The target is a bacterial signal transduction histidine kinase.

Target sequence: MRVSGRTRDTGSAIEWGLVDETNGALEQLEPTVSVALFRIAQEAINNAVRHAAPLAIMVRLEADKEQLSIEISDDGTGLSKVRGRIGGGIDNMKTRARLISARFTTGPGPNNRGTAVRVVLPLAPNGQADVPN

Starting minibinder: MSILDIIVEVLRENGYDVEVIPYEIEDGPNPYVTKSAPDKPVKINVEEKDGSYKLTVYVDGKPVLELILRKKKN

All structures and effects below are computed predictions, untested by experiment.

## Mutant 1

Q: The starting binder has no reliable placement on the target, so its contacts are unknown. How do its substitutions I3W and V10K (helix 1) and Y16W (strand 1) alter recognition?

A: Predicted recognition worsens. The mutant is also unplaced, so contacts cannot explain why.

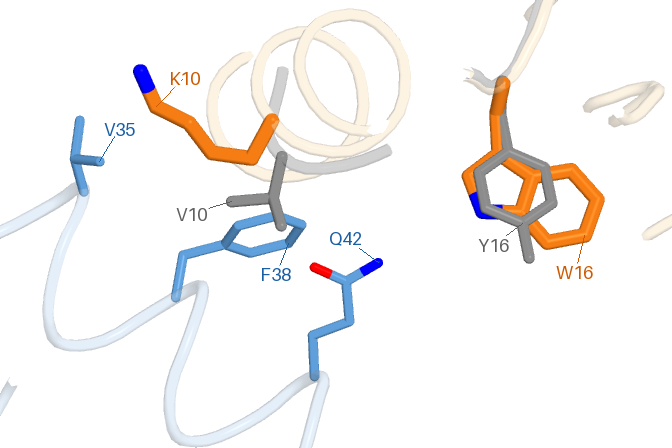
V10K and Y16W near target V35, F38 and Q42, parent overlaid on mutant, with old side chains gray, new ones orange and target residues blue. The close-ups each come from a single predicted structure, whose polar contacts are dashed; some don't hold up in repeat predictions, and the text doesn't count them.

## Mutant 2

Q: Would D39H (loop) with K43V and I44Y (strand 2) bind more weakly than the parent sequence, or more strongly?

A: More weakly, the prediction says. Two charges disappear, but no dependable complex emerges to show whether that matters.

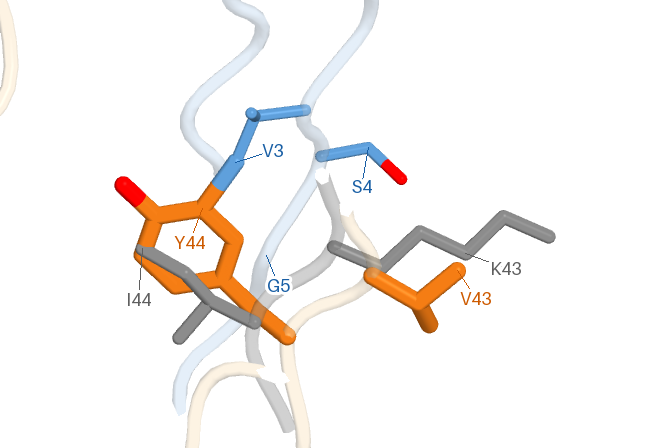
I44Y and K43V near target V3, S4 and G5, parent overlaid.

## Mutant 3

Q: Keep, cut or indifferent: I6F (helix 1), V42Q (strand 2) and Y53F (strand 3)?

A: Cut; modelled binding worsens. The binder's position stays uncertain, as does the cause.

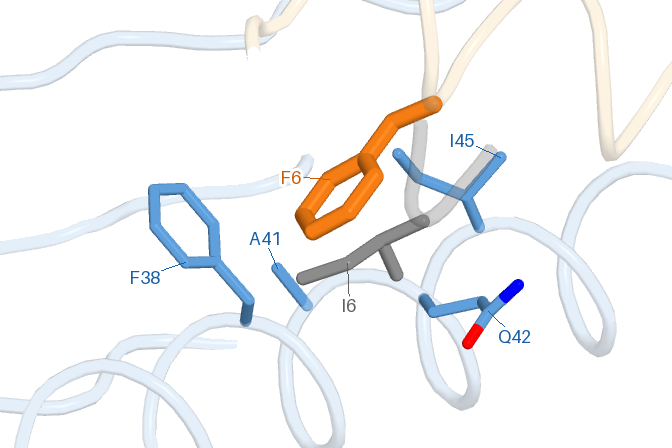
I6F with target F38, A41, Q42 and I45.

## Mutant 4

Q: How do L4F and E9D (helix 1) with I44L (strand 2) alter recognition?

A: Computed recognition worsens. Each substitution preserves hydrophobicity or charge, and there are no trustworthy contacts to interpret.

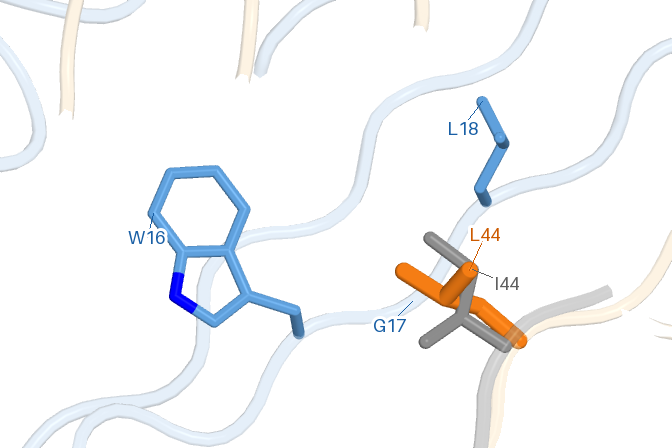
I44L near target W16, G17 and L18, parent overlaid.

## Mutant 5

Q: Would I3A and E13M (helix 1) with V42A (strand 2) weaken or strengthen binding?

A: Weaker binding is expected. Two hydrophobic side chains shrink, but the docking remains too uncertain to assign a cause.

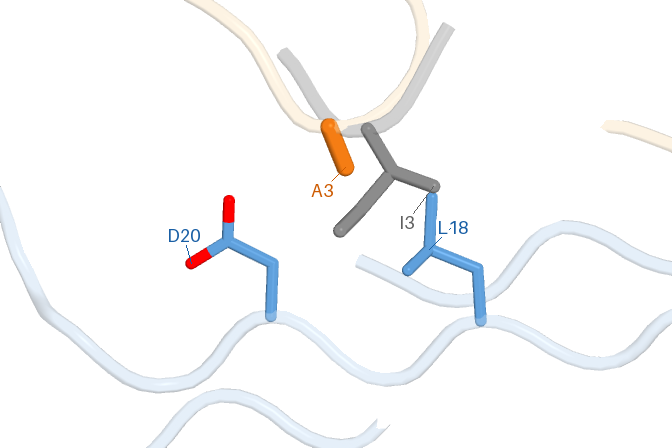
I3A near target L18 and D20, parent overlaid.

## Mutant 6

Q: Still working from the starting sequence, what is the call on L11Y (helix 1) with the loop substitutions S36R and P38S?

A: Keep; predicted binding improves, and this becomes the parent sequence. The binder now has a defined position. Its Y11 lies against target G11 and W16, hydrogen bonding to W16 and the G11 backbone. Binder R36 and S38 only graze target G24 and D20, respectively. Tyrosine offers a ring and a hydroxyl that leucine lacks, a plausible anchor, though the three substitutions are not tested apart.

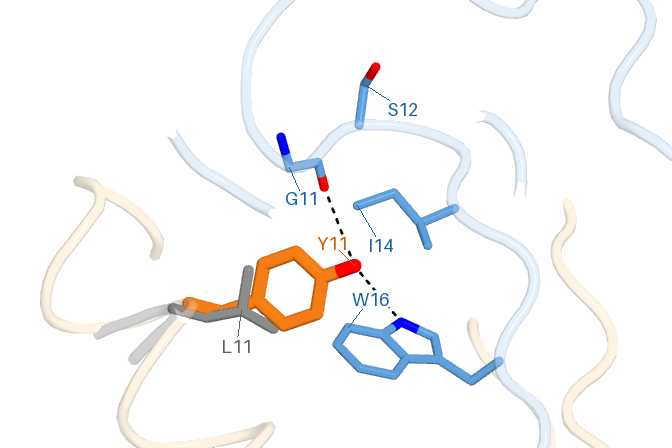
L11Y with target G11, S12, I14 and W16, parent overlaid.

## Mutant 7

Q: Binder M1, ahead of helix 1, rests on target F38. Binder Y16 skims target T10, G11 and S12, and E48 (strand 2) skims target R2. How do M1F, Y16A and E48V alter recognition?

A: Predicted recognition worsens, and the placement becomes unreliable. A rigid ring may fit beside target F38 less easily than flexible methionine, though the other substitutions could contribute.

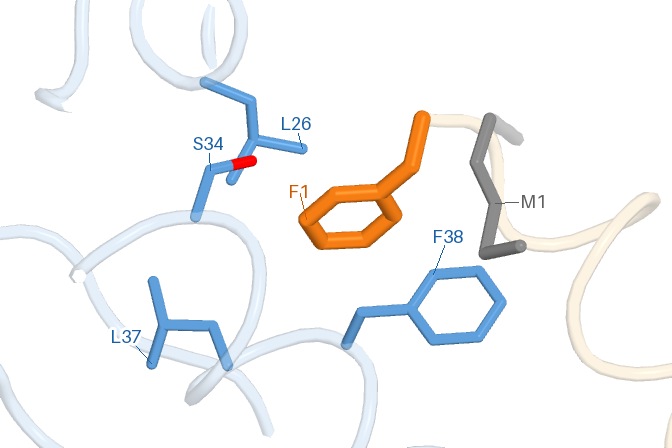
M1F with target L26, S34, L37 and F38.

## Mutant 8

Q: Binder V10 nestles against target I45, N46 and V49, M1 meets target F38, and loop residue K35 has no lasting contact. Would M1L, V10L and K35T weaken or strengthen binding?

A: Much weaker binding is predicted, with no clear docking. Leucine may be too long for valine's place against the target helix, but its effect is not isolated.

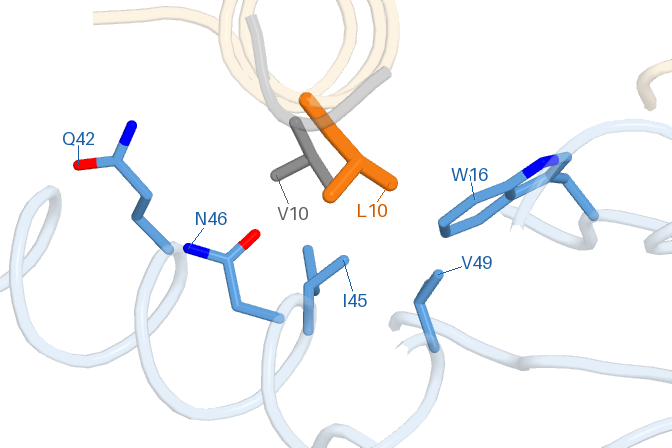
V10L with target W16, Q42, I45, N46 and V49.

## Mutant 9

Q: Binder I3 sits on target strand residues L18, V59 and L61, while E9 brushes target Q42 and D39 brushes target D20. Keep, cut or indifferent: I3K, E9D and D39L?

A: Cut; computed binding worsens sharply and the arrangement becomes uncertain. Burying a charged lysine in that hydrophobic patch is a likely cost.

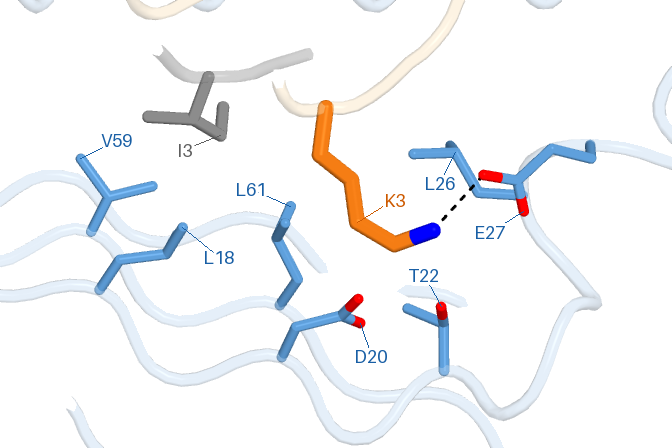
I3K with target residues including L18, V59 and L61.

## Mutant 10

Q: In helix 1, binder I7 leans on target W16, and E13 hydrogen bonds to target Q42. How do I7D and E13M alter recognition?

A: Modelled recognition worsens greatly, leaving no credible placement. Aspartate poorly matches an aromatic surface, and methionine cannot replace glutamate's hydrogen bonding; either could be responsible.

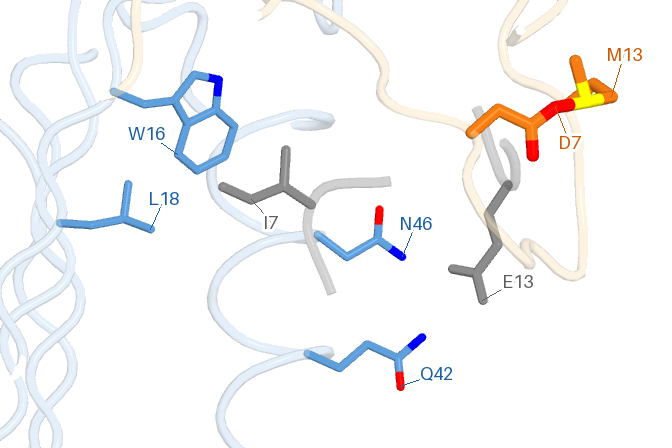
E13M and I7D overlaid on the parent complex, with target W16, L18, Q42 and N46.

## Mutant 11

Q: Binder I6 contacts target F38, Q42 and I45, Y53 covers target S12 and A13, and E47 (strand 2) has no steady partner. Would I6A, E47D and Y53H weaken or strengthen binding?

A: Weaker binding is expected, and the docking loses definition. Smaller side chains at binder positions 6 and 53 probably give up useful packing.

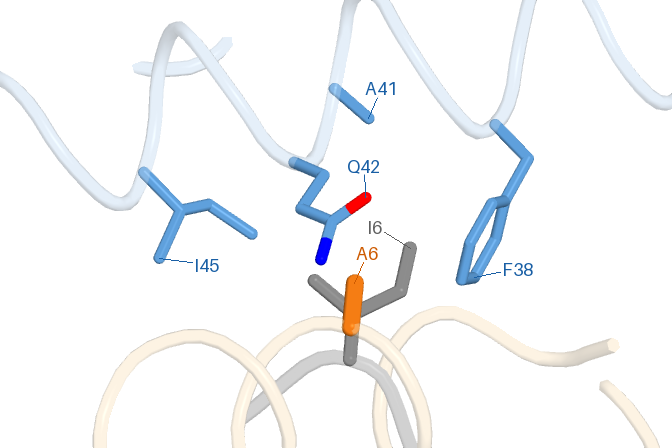
I6A with target F38, A41, Q42 and I45.

## Mutant 12

Q: Binder I7 touches target W16, V10 touches target I45, N46 and V49, and E47 lacks a regular contact. What is the call on I7V, V10A and E47D?

A: Cut; predicted binding falls steeply, with no settled position. Trimming two neighbours on one helix face may leave gaps, even though both stay nonpolar.

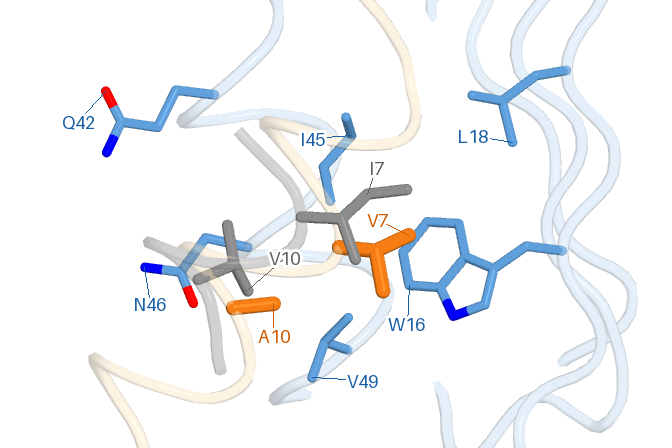
V10A and I7V overlaid on the parent complex, near target W16, I45, N46 and V49.

## Mutant 13

Q: Binder V10 fits against the target helix, Y11 hydrogen bonds to target G11 and W16, and E47 remains unengaged. How do V10F, Y11N and E47D alter recognition?

A: Computed recognition is far worse, and the new contacts cannot be trusted. Phenylalanine may crowd the helix, while asparagine lacks tyrosine's reach and ring.

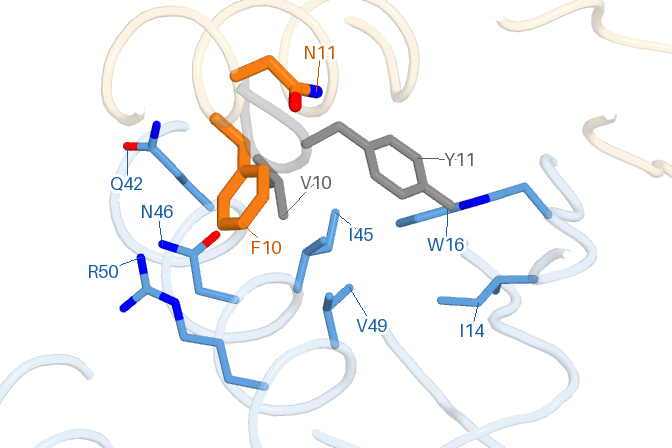
V10F and Y11N with target residues including W16, I45, N46 and V49.

## Mutant 14

Q: Binder L4 makes no consistent contact, while E13 hydrogen bonds to target Q42. Would L4Y and E13K weaken or strengthen binding?

A: Weaker binding is predicted, with the placement in doubt. Lysine cannot accept a hydrogen bond as glutamate does and might be repelled by target R50, although L4Y could also matter.

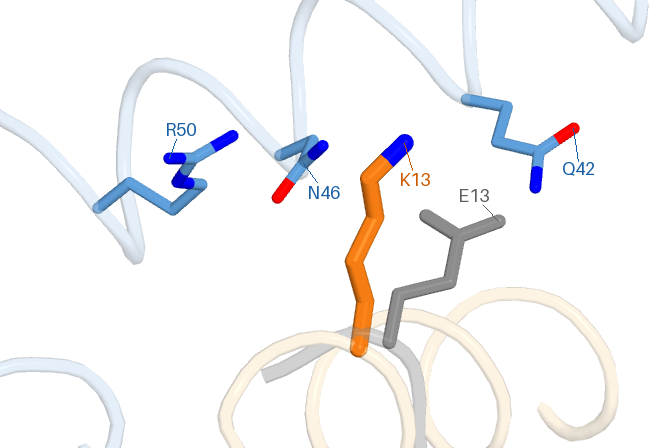
E13K overlaid on the parent complex, with target Q42, N46 and R50.

## Mutant 15

Q: Binder Y11 engages target G11 and W16, Y16 grazes target T10 to S12, and L4 has no regular partner. Keep, cut or indifferent: L4V, Y11R and Y16F?

A: Cut; modelled binding worsens greatly and no convincing complex forms. Both mutants that replace Y11 fare badly, suggesting that its ring and hydroxyl matter, though neither changes it alone.

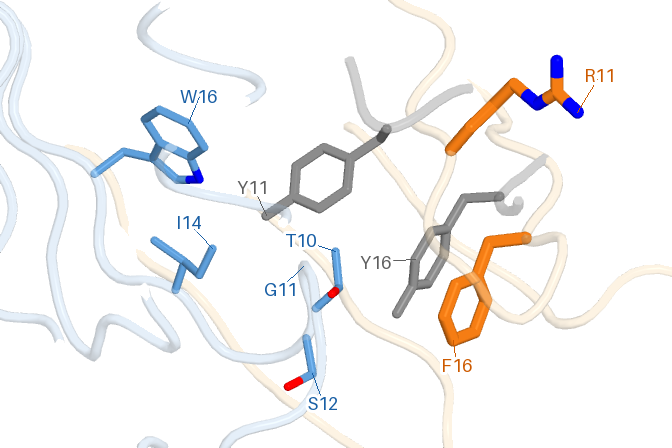
Y11R and Y16F overlaid on the parent complex, with target T10, G11, S12, I14 and W16.

## Mutant 16

Q: In strand 2, binder N45 has no persistent contact and V46 rests on target A13. How do N45T and V46A alter recognition?

A: Predicted recognition improves greatly, and both substitutions enter the parent sequence. Binder A46 still meets target A13, T45 brushes target E15, and I44 gains a backbone-to-backbone hydrogen bond with target W16. Threonine favors strand geometry and alanine takes less room, so either or both may help the binder and target strands pair.

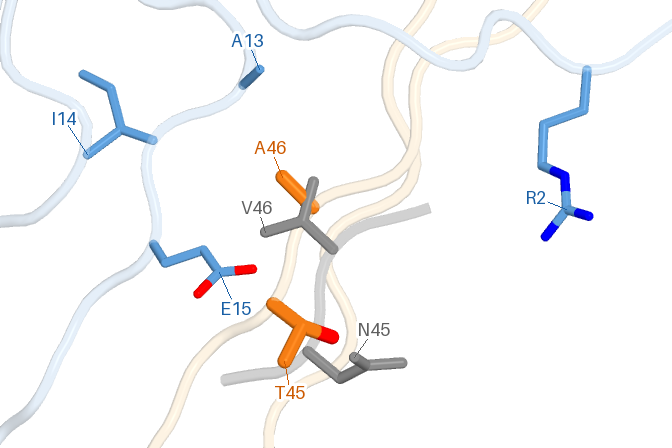
V46A and N45T with target R2, A13, I14 and E15.

## Mutant 17

Q: Binder loop residue D39 lightly touches target D20, while K40 and P41 in strand 2 skim target L18. Would D39K, K40V and P41I weaken or strengthen binding?

A: Stronger binding is expected, and all three join the parent sequence. Binder K39 lies along target V19 and E21, forming a salt bridge with the latter, and V40 makes a backbone hydrogen bond with target D20. Binder I41 only grazes target L18, and I7 loses its packing there. Charge pairing plausibly helps, as may two strand-favoring residues and the removal of proline.

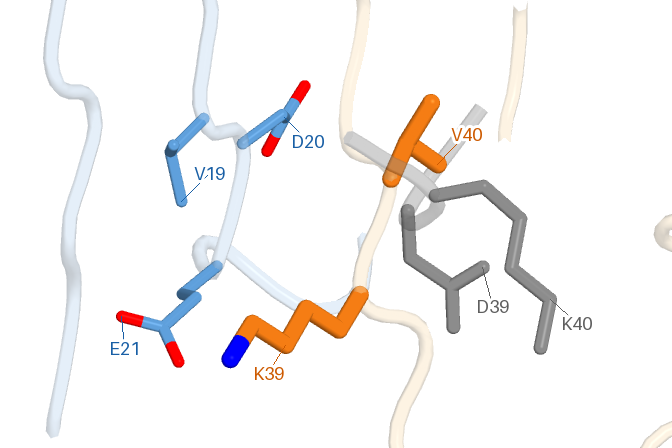
D39K and K40V with target V19, D20 and E21.

## Mutant 18

Q: Binder I44 presses against target W16 and pairs with its backbone, while E48 just reaches target R6. What is the call on I44L and E48K?

A: Cut; computed binding worsens sharply. Binder L44 merely brushes target R8 and A13, and K48 has no stable contact. Binder Y53 loses its hydrogen bond to target G11 and its contact with target A13. Losing isoleucine's beta branch may upset strand pairing, though the charge reversal near an arginine could also hurt.

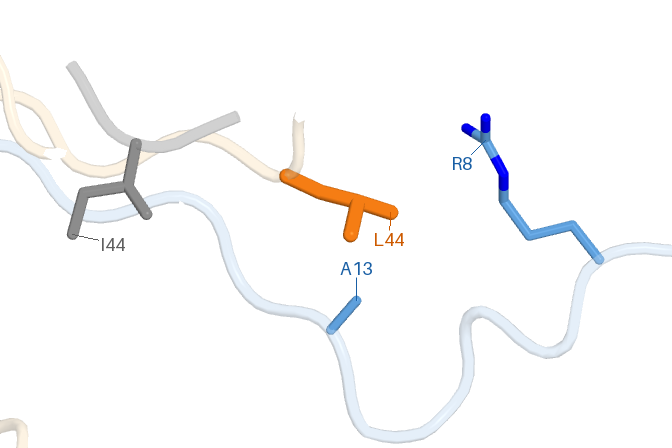
I44L near target R8 and A13, parent overlaid.

## What the target wants

Mutant 17 is the best design, with far better predicted binding than the start. It carries L11Y, S36R, P38S, D39K, K40V, P41I, N45T and V46A.

Final sequence: MSILDIIVEVYRENGYDVEVIPYEIEDGPNPYVTKRASKVIVKITAEEKDGSYKLTVYVDGKPVLELILRKKKN

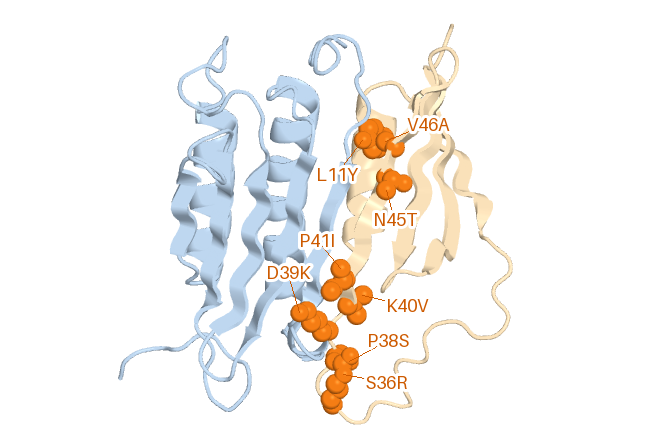
The final complex, with the target pale blue, the binder pale orange and side chains that differ from the start as orange spheres.

The predictions favor a closely fitted hydrophobic helix face: binder M1 and I6 on target F38, I3 on target L18 and V59, I7 on target W16, and valine-sized position 10 against target I45, N46 and V49. Polar groups complete this face, with binder Y11 hydrogen bonding to target W16, and N14 to target N46 and R50.

They also favor strand pairing, joining the backbones of binder V40, V42 and I44 to target D20, L18 and W16. Beta-branched residues appear to suit this stretch, flanked by a positive K39 facing target E21 and a small A46 on target A13. Binder Y53 adds aromatic packing and a hydrogen bond at the target's G11 to A13 loop.

The predictions argue against charge at binder positions 3 and 7, shrinking 6 or 7, resizing 10, and replacing Y11 or I44. Since every mutant combines substitutions, these preferences for individual positions remain inferences.